# Side-chain choice in an antibody against a bacterial proteinase inhibitor

A site that mixes exposed nonpolar side chains, charged groups and open backbone poses a problem of compromise. A binder must cover the hydrophobic surface while giving a partner to each polar group that it takes out of water. The target here, a proteinase inhibitor from Pectobacteriaceae, presented such a site to an antibody Fv.

Target sequence: MKQLIIATLLSALSGGCMASSLRLPSAAELSGQWVLSGAEQHCDIRLNTDVLDGTTWKLAGDTACLQKLLPEAPVGWRPTPDGLTLTQADGSAVAFFSRNRDRYEHKLVDGSVRTLKKKA

Starting antibody: VH: QVQLQQSGPRLVRPSQTLSLTCAISGDSITNEFLAWSWIRQSPSRGLEWLGRTYPFYGGGNDYAVSVKSRITVNPDTSRNQFTLQLNSVTPEDTALYYCARTDARIPGSPFDYWGQGTLVTVSS VL: QSALTQPASVSGSPGQSITISCTGTSSDPEYYGVISWYQQHPDKAPKVLLYDDTKRASGVSSRFSGSKSGNTASLTISGLQAEDQADYHCSSITLRPAYVFGGGTKLTVL

Modelled complex:
């Protein structure tokens, strides 16, 4: 069972605004409809709660769209303490996105960002 | 204060399994914000991250592609420690091995605490 | 080949400023995130200096600063001191959750 830890998030967010979330989200909270954005592309994906393998769950999305933004189209996902990992069928990582409040981001060396964000 | 204390053999024969242990004090292996890594250092390859374990969401692992077929990183919650197992070692696995911590609450999740290092030699 | 390129060595005199670069390659299929910097003295474990590109770790002198422009991150040490003589490593987390380190830079204080 997760606890809200306001003081910890305030320290972690000192360079930005007030604290957003003080606890780690569950797979149920993360499941649903998401958008992967970058390089003027927007790819819809669904993070499902059906188990794929061990600690990974199933992901559905447009393969052609995803391959424009990622090395390969993922078919699974798992939450990590510091973000979200999108995976291959065998659970191997395809892409990792760091958690920043309600957005999951990967900042490229050139400063551009890939963003994974849940739809309302 | 958080301290990471390493232990394990310094000499391993080729084809055997390298096993190291990192004992944690001042923190808990079950803290869901933390991840626990193994990193090695050699003159030819510099610092090389090998993999991590984390307790979050029933536990999980991430492994470097270069070793993922041979590596296992396991937590031991009863002893508040975690282990590295690297199978089928060769002399190229000779290195100074470190355990290290990351904290998901810190932006960029740097390695903020390191063990003392264990030099492991792989030779006949 | 490291995915993060650092100069093998740099040198400076006491009181000077020096800069160490850390550059991601455009041909690498793995993407890079924010940069961290580590200082390592001989026979010691690395110690984090900077994280999140520019933020100083607790207890780190303001003589250490970071910046990032394009695909290059930089560590600047102002007011160079003898104890700054060490190896310096940059690191990043990749799009596939793996940490990568630069090849390291040996700083010599003359």
């Amino acid at each position: 069972m997760k606890q809200l830890i306001i003081a910890t998030l305030l320290s972690a967010l000192s360079g930005g605004c007030m604290a957003s979330s003080l606890r780690l989200p569950s797979a149920a909270e993360l499941s649903g409809q998401w958008v992967l954005s970058g390089a003027e592309q927007h790819c819809d994906i669904r993070l499902n709660t059906d188990v794929l393998d061990g600690t990974t769950w199933k992901l559905a999305g447009d393969t052609a769209c995803l391959q424009k933004l990622l090395p390969e189209a993922p078919v699974g996902w798992r939450p990590t303490p510091d973000g979200l990992t999108l995976t291959q069928a065998d659970g191997s990582a395809v892409a990792f996105f760091s958690r920043n409040r309600d957005r999951y981001e990967h900042k490229l060396v050139d400063g551009s960002v890939r963003t994974l964000k849940k739809k309302a | 204060q958080v301290q990471l204390q390493q232990s394990g053999p310094r000499l391993v024969r080729p084809s055997q399994t390298l096993s190291l242990t990192c004992a944690i004090s001042g923190d808990s292996i079950t803290n869901e914000f933390l991840a626990w890594s193994w990193i090695r250092q050699s003159p030819s390859r510099g610092l090389e991250w090998l993999g991590r374990t984390y307790p979050f969401y029933g536990g999980g692992n991430d492994y470097a592609v270069s070793v993922k077929s041979r590596i296992t990183v396991n937590p031991d919650t009863s002893r508040n420690q975690f282990t590295l197992q690297l199978n089928s070692v060769t002399p190229e696995d000779t290195a100074l091995y470190y355990c290290a911590r990351t904290d998901a609450r810190i932006p960029g999740s740097p390695f903020d605490y390191w063990g003392q290092g264990t030099l492991v030699t792989v030779s006949s | 080949q490291s995915a993060l390129t650092q100069p093998a060595s740099v040198s400076g005199s006491p009181g000077q400023s020096i800069t160490i670069s850390c550059t991601g390659t455009s041909s690498d299929p793995e993407y890079y995130g924010v940069i961290s910097w580590y200082q390592q003295h001989p026979d010691k474990a690395p110690k984090v200096l900077l994280y999140d590109d520019t933020k100083r770790a607790s207890g780190v002198s303001s003589r250490f600063s970071g910046s990032k422009s394009g695909n290059t991150a930089s560590l600047t040490i102002s007011g160079l001191q003898a104890e700054d003589q060490a190896d310096y490593h940059c690191s990043s987390i990749t799009l596939r959750p793996a940490y990568v380190f630069g090849g390291g830079t040996k700083l010599t204080v003359l």

All structures and effects on binding came from computation, not from experiment. The prefixes H: and L: mark the antibody's heavy and light chains, and target residues carry no prefix. Numbering is sequential along each chain. Each step was made from, and compared with, the best design up to that point, called the parent.

Step 1. The variant with L:Tyr31 to Asp and L:Ile93 to Leu showed better predicted binding and became the parent. In CDR-L1, the tyrosine had lain against His106 and Leu108, its backbone hydrogen-bonded to His106, whereas the aspartate only grazed His106 and Val109. In CDR-L3, leucine met Phe96 as isoleucine had. Leucine, which branches farther from the backbone, may have fitted that ring better, but the contacts did not explain the gain or assign it to either mutation.

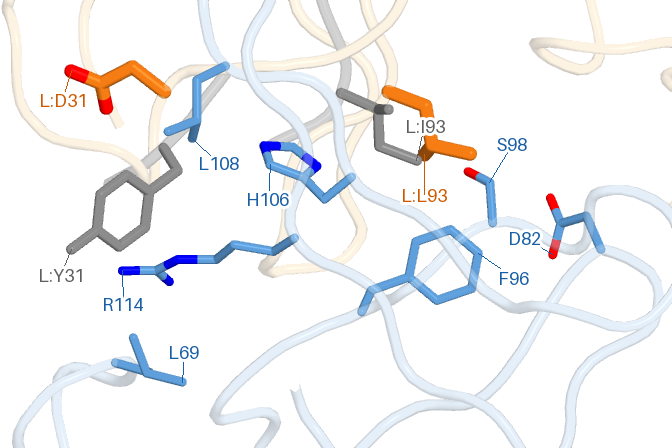
L:Tyr31 to Asp and L:Ile93 to Leu, with old side chains gray, new ones orange, and target residues, including Phe96, His106 and Leu108, blue. Only one of the repeated predictions is pictured each time, with dashes for its possible hydrogen bonds; the text goes by what most predictions agree on, which may be fewer bonds.

Step 2. Following H:Phe33 to Met and L:Tyr32 to His, the antibody was predicted to bind more weakly, and the parent was kept. The CDR-H1 phenylalanine had covered Leu22, Arg23 and Leu24, but methionine reached only the last two. Histidine gave up the tyrosine's contact with Val109 and backbone hydrogen bond to His106, and merely brushed Lys107. The antibody also shifted, breaking the backbone hydrogen bond between L:Leu95 and Phe96. Either mutation could have been responsible.

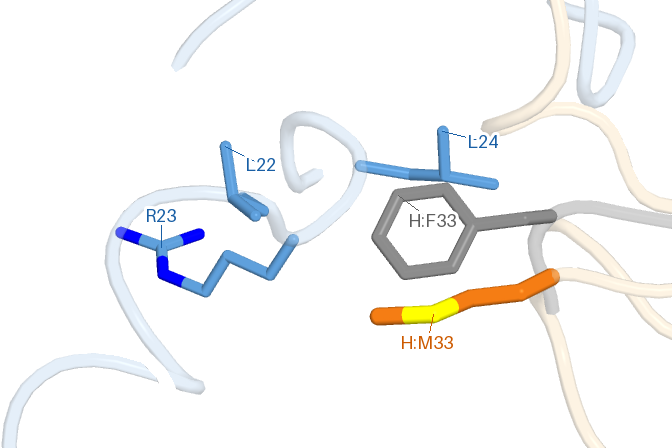
H:Phe33 to Met, with Leu22, Arg23 and Leu24.

Step 3. All told, the H:Phe56 to Gly variant was modelled to bind far more strongly, and it became the parent. This CDR-H2 ring had rested on Leu24, Pro79, Thr80 and Pro81, while glycine made no lasting contact. The antibody resettled, however, and neighbouring H:Tyr57 left Ser26 and gained Leu24 and Pro81. The two rings had perhaps competed for one patch, or glycine's flexibility let the loop seat the tyrosine better.

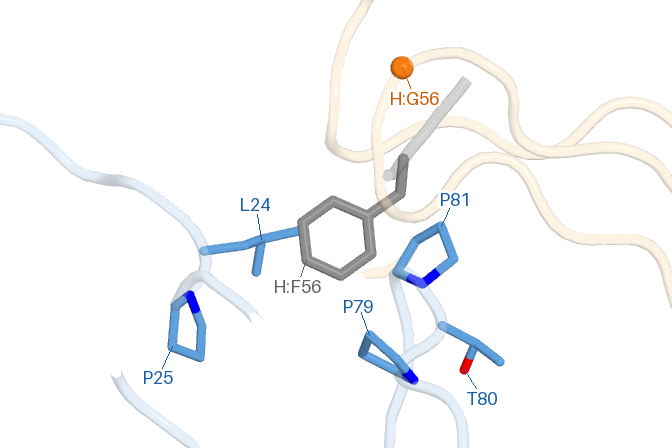
H:Phe56 to Gly, with Leu24, Pro79, Thr80 and Pro81.

Step 4. For H:Phe33 to Leu with H:Gly60 to Gln, the computed verdict was strongly detrimental, and neither was kept. Leucine held Leu24 but lost Leu22. The glutamine in CDR-H2 made a backbone hydrogen bond to Thr55, which glycine had scarcely reached, and the antibody moved. Reduced nonpolar coverage, a stiffer loop or both may have outweighed the new bond.

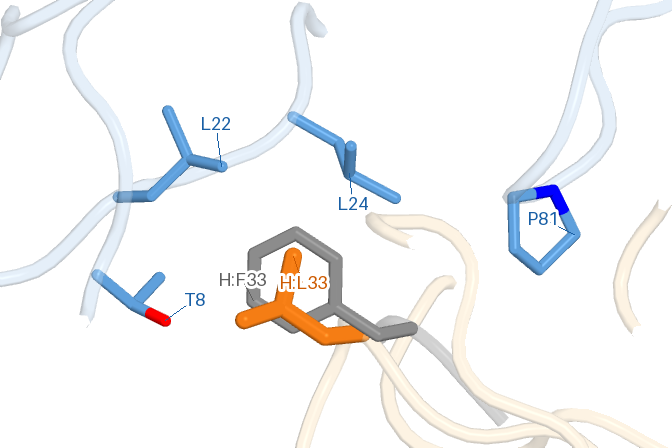
H:Phe33 to Leu, with Leu22, Leu24 and Pro81.

Step 5. After H:Tyr57 to Ser, the antibody was expected to bind far more loosely, so the tyrosine stayed. It had spanned Leu24, Pro25, Pro79, Thr80 and Pro81 and hydrogen-bonded to the Pro25 backbone. Serine retained only Pro81, in an altered binding position. Aromatic rings stack well on proline, and this single mutation suggested that a ring bridging the two target loops was a principal anchor.

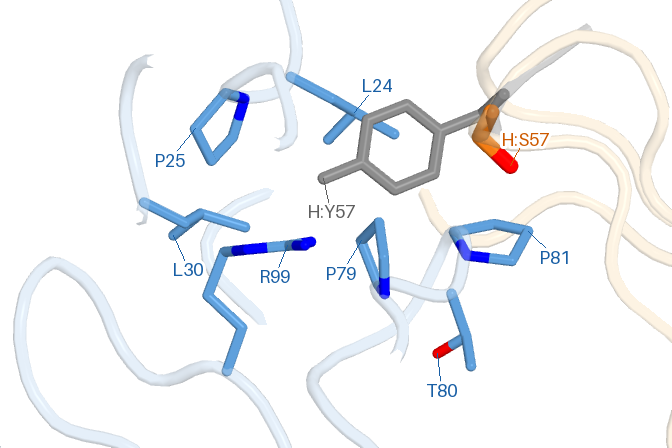
H:Tyr57 to Ser, with Leu24, Pro25, Pro79, Thr80 and Pro81.

Step 6. The variant with H:Ser109 to Lys and L:Ser58 to Gln showed essentially unchanged predicted binding and was set aside. In CDR-H3, lysine lay against Asp82, which serine had only skimmed, but formed no salt bridge despite the opposite charges. In CDR-L2, glutamine lost the serine's marginal contact with Ile5 and Ile6. Apparently little was at stake in either exchange.

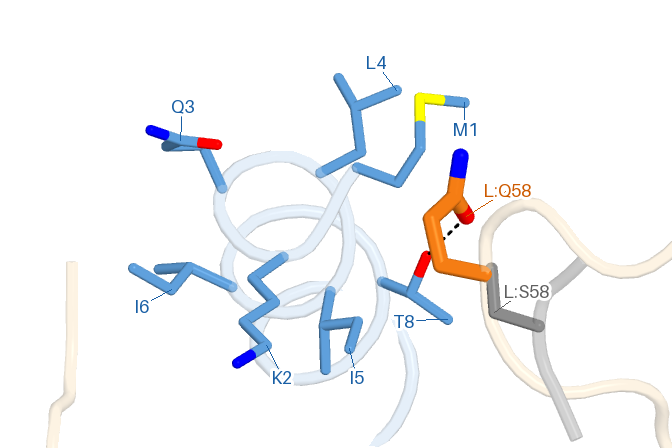
L:Ser58 to Gln, with the target's N-terminal residues, including Ile5 and Ile6.

Step 7. Following H:Asn61 to Trp, L:Leu95 to Ile and L:Tyr99 to Lys, the antibody was predicted to bind about as strongly as before, and the parent stood. The CDR-H2 tryptophan turned a slight contact with Arg78 into a backbone hydrogen bond and also met Gly91. In CDR-L3, isoleucine preserved the contacts with Ala95 and His106 and the backbone pairing with Phe96, adding a backbone hydrogen bond to His106. Lysine lost the tyrosine's faint contact with Asp82. The antibody shifted, and the added bonds brought no net advantage.

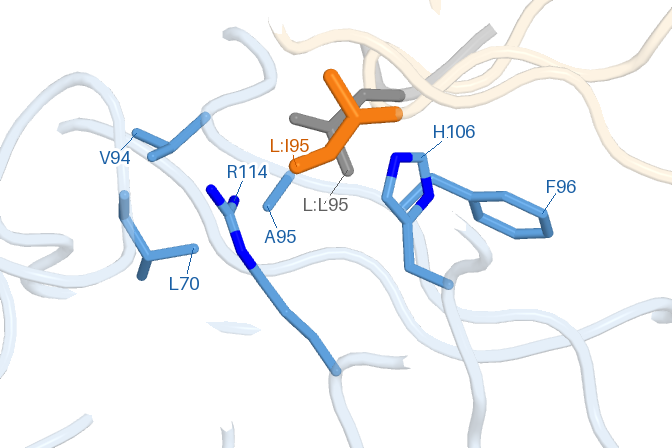
L:Leu95 to Ile, with Ala95, Phe96 and His106.

Step 8. Overall, the variant with H:Tyr57 to Leu, H:Gly58 to Gln and L:Arg56 to Tyr was modelled to bind more weakly and was dropped. In the repositioned complex, leucine touched only Ser26, abandoning the proline-rich patch. Glutamine, replacing a glycine that hardly reached Thr55, hydrogen-bonded to the Thr55 backbone and to Trp57, and leaned on Trp57 and Pro79. Neither L:Arg56 nor its replacement engaged the target. Given step 5, loss of H:Tyr57 was the likeliest cause.

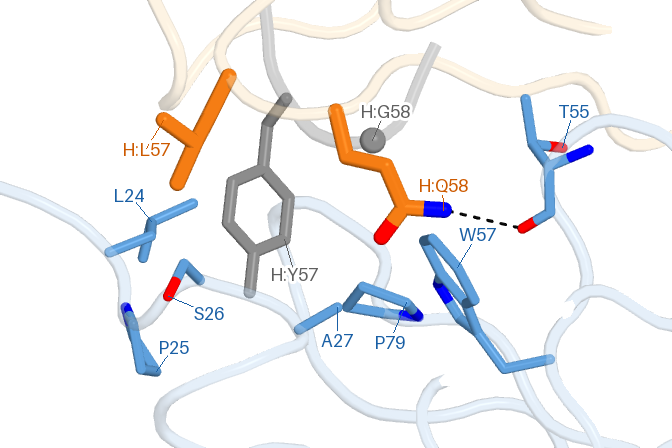
H:Tyr57 to Leu and H:Gly58 to Gln, with Pro25, Ser26, Thr55, Trp57 and Pro79.

Step 9. For H:Ala104 to Gly, L:Asp31 to Leu and L:Tyr32 to Ser, the computed verdict was beneficial, and all three were carried forward. Glycine loosened the CDR-H3 contact with Pro81 and Asp82, while nearby H:Ser109 gained a hydrogen bond to Asp82. Leucine settled on Val109, whereas the aspartate had by then lain against nonpolar Leu108. Serine hydrogen-bonded to the backbone of Lys107, a residue the tyrosine had only grazed, and L:Gly33 paired with that backbone too. Smaller side chains may have let both loops approach their polar partners, although no mutation was tested alone.

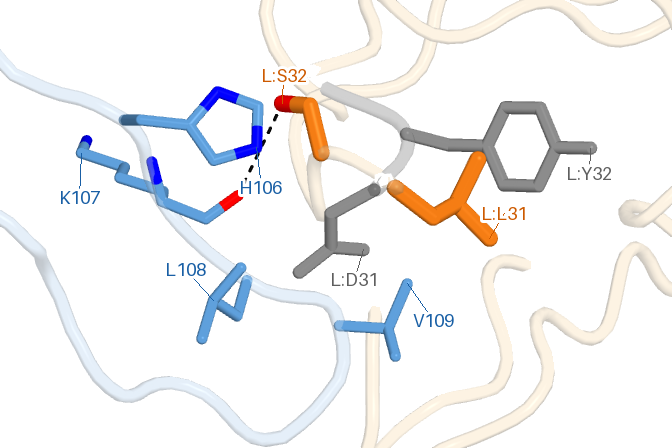
L:Asp31 to Leu and L:Tyr32 to Ser, with His106, Lys107, Leu108 and Val109.

Step 10. After L:Ser32 to Tyr and L:Leu95 to Phe, the antibody was expected to bind much as before, and the parent was retained. The restored tyrosine lay on Val109, but the hydrogen bonds from L:Ser32 and L:Gly33 to Lys107 disappeared. Phenylalanine reproduced leucine's contacts with Ala95 and His106 and its backbone pairing with Phe96. Added nonpolar contact may have offset the lost bonds.

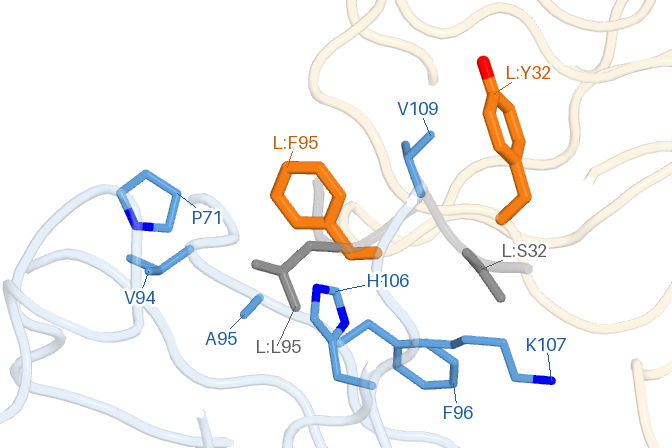
L:Ser32 to Tyr and L:Leu95 to Phe, with Ala95, Phe96, His106, Lys107 and Val109.

Step 11. The variant with L:Glu30 to Asp, L:Leu95 to Trp and L:Arg96 to Lys showed about the same predicted binding and was not adopted. Tryptophan kept leucine's contacts, extended to Leu70, Leu108 and Arg114, and hydrogen-bonded to His106. Against this, aspartate lost the glutamate's backbone hydrogen bond to His106, and lysine lost the arginine's salt bridge to Glu72. Gains and losses possibly cancelled. Conserving a charge had not conserved an interaction.

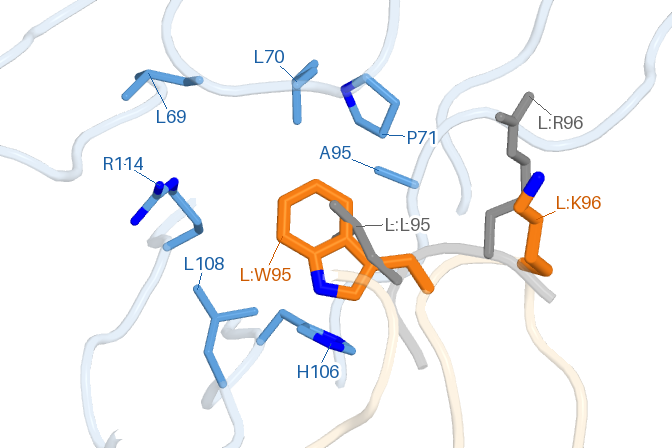
L:Leu95 to Trp and L:Arg96 to Lys, with Leu70, Pro71, His106, Leu108 and Arg114.

Step 12. Following H:Phe33 to Asn, the antibody was predicted to bind more weakly, and phenylalanine remained. Its ring had rested on Leu24, whereas the small polar amide scarcely reached Leu24 or Pro81. This isolated mutation supported what steps 2 and 4 had suggested, that the leucine-bearing target loop preferred a broad hydrophobic partner.

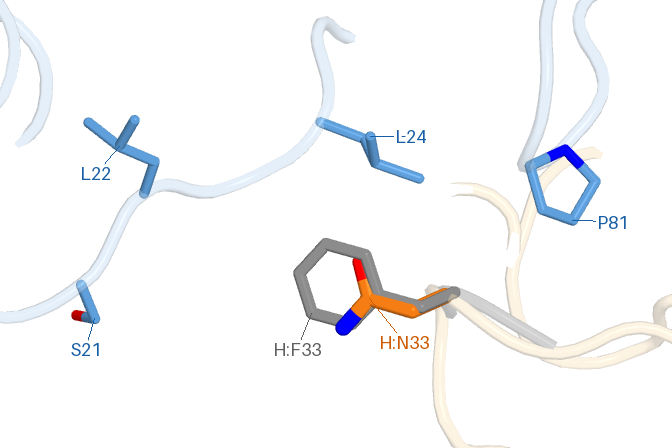
H:Phe33 to Asn, with Leu22, Leu24 and Pro81.

Step 13. All told, the variant with L:Gly33 to Ser and L:Pro97 to Ala was modelled to bind more strongly, and it became the parent. Serine kept the backbone pairing with Lys107 and added a further hydrogen bond to that backbone. In CDR-L3, alanine met Phe96, where the parent's proline had made no stable contact. Elsewhere, framework residue H:Lys68 gained a salt bridge to Asp90, and L:Arg96 reached Pro71. The benefit may have been spread across these contacts and could not be credited to one mutation.

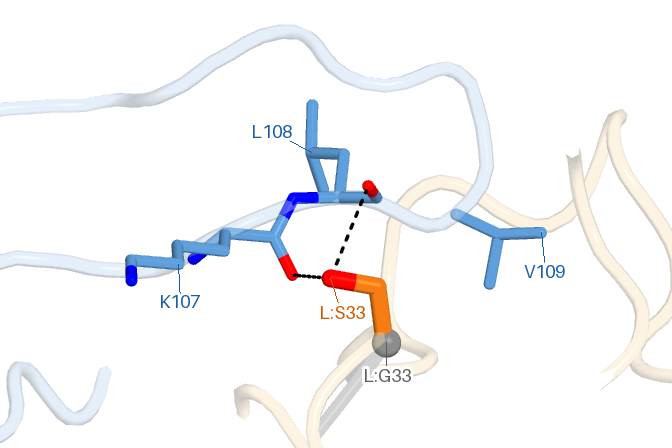
L:Gly33 to Ser, with the earlier antibody superimposed on the new pose beside Lys107, Leu108 and Val109.

Step 14. For H:Gly59 to Tyr, H:Gly104 to Arg and L:Glu30 to Asp, the computed verdict was strongly detrimental, and the parent was kept. The tyrosine and aspartate, like their predecessors, only skimmed Thr55 and His106, respectively. Arginine pressed against Leu24, Pro81 and Asp82, where glycine had made little contact, but brought its positive charge near Arg99. Although H:Arg105 gained Leu22, the hydrogen bonds from H:Glu32 to Leu24 and H:Ser109 to Asp82 were lost, as was the H:Lys68 salt bridge. The new arginine's bulk and repulsion were plausible but unproven causes.

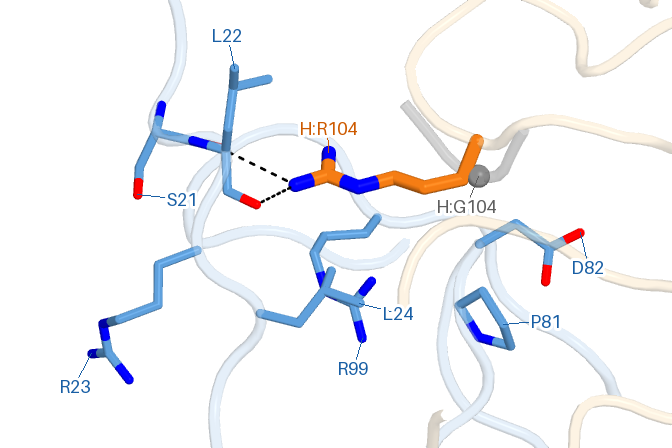
H:Gly104 to Arg, with Leu24, Pro81, Asp82 and Arg99.

The best design was that of step 13, predicted to bind far better than the start. It carried H:Phe56 to Gly, H:Ala104 to Gly, L:Tyr31 to Leu, L:Tyr32 to Ser, L:Gly33 to Ser, L:Ile93 to Leu and L:Pro97 to Ala.

Final antibody: VH: QVQLQQSGPRLVRPSQTLSLTCAISGDSITNEFLAWSWIRQSPSRGLEWLGRTYPGYGGGNDYAVSVKSRITVNPDTSRNQFTLQLNSVTPEDTALYYCARTDGRIPGSPFDYWGQGTLVTVSS VL: QSALTQPASVSGSPGQSITISCTGTSSDPELSSVISWYQQHPDKAPKVLLYDDTKRASGVSSRFSGSKSGNTASLTISGLQAEDQADYHCSSLTLRAAYVFGGGTKLTVL

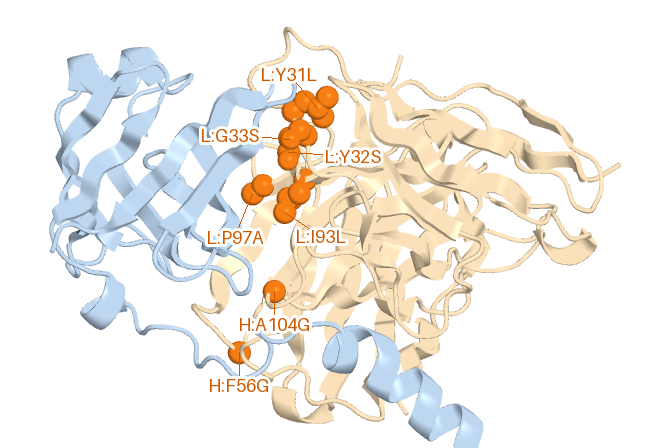
The final complex, with the target pale blue, the antibody pale orange and side chains that differ from the start as orange spheres.

On the heavy chain, the predictions favored two aromatic anchors, H:Tyr57 across Leu24 and the adjacent prolines, and H:Phe33 on Leu22 and Leu24, with the small H:Gly56 beside the former. Salt bridges from H:Arg52 to Asp82, H:Asp62 to Arg78, H:Lys68 to Asp90 and L:Arg96 to Glu72 accompanied them, although none was tested alone.

On the light chain, the favored design placed serines at L:32 and L:33 near the Lys107 backbone, and nonpolar side chains against Val109 (L:Leu31) and Phe96 (L:Leu93 and L:Ala97). Position L:95 kept its backbone pairing with Phe96 through every hydrophobic replacement tried. The predictions argued against replacing either anchor with a nonaromatic residue, against a second ring at H:56 and, less certainly, against a bulky cation at H:104 near Arg99.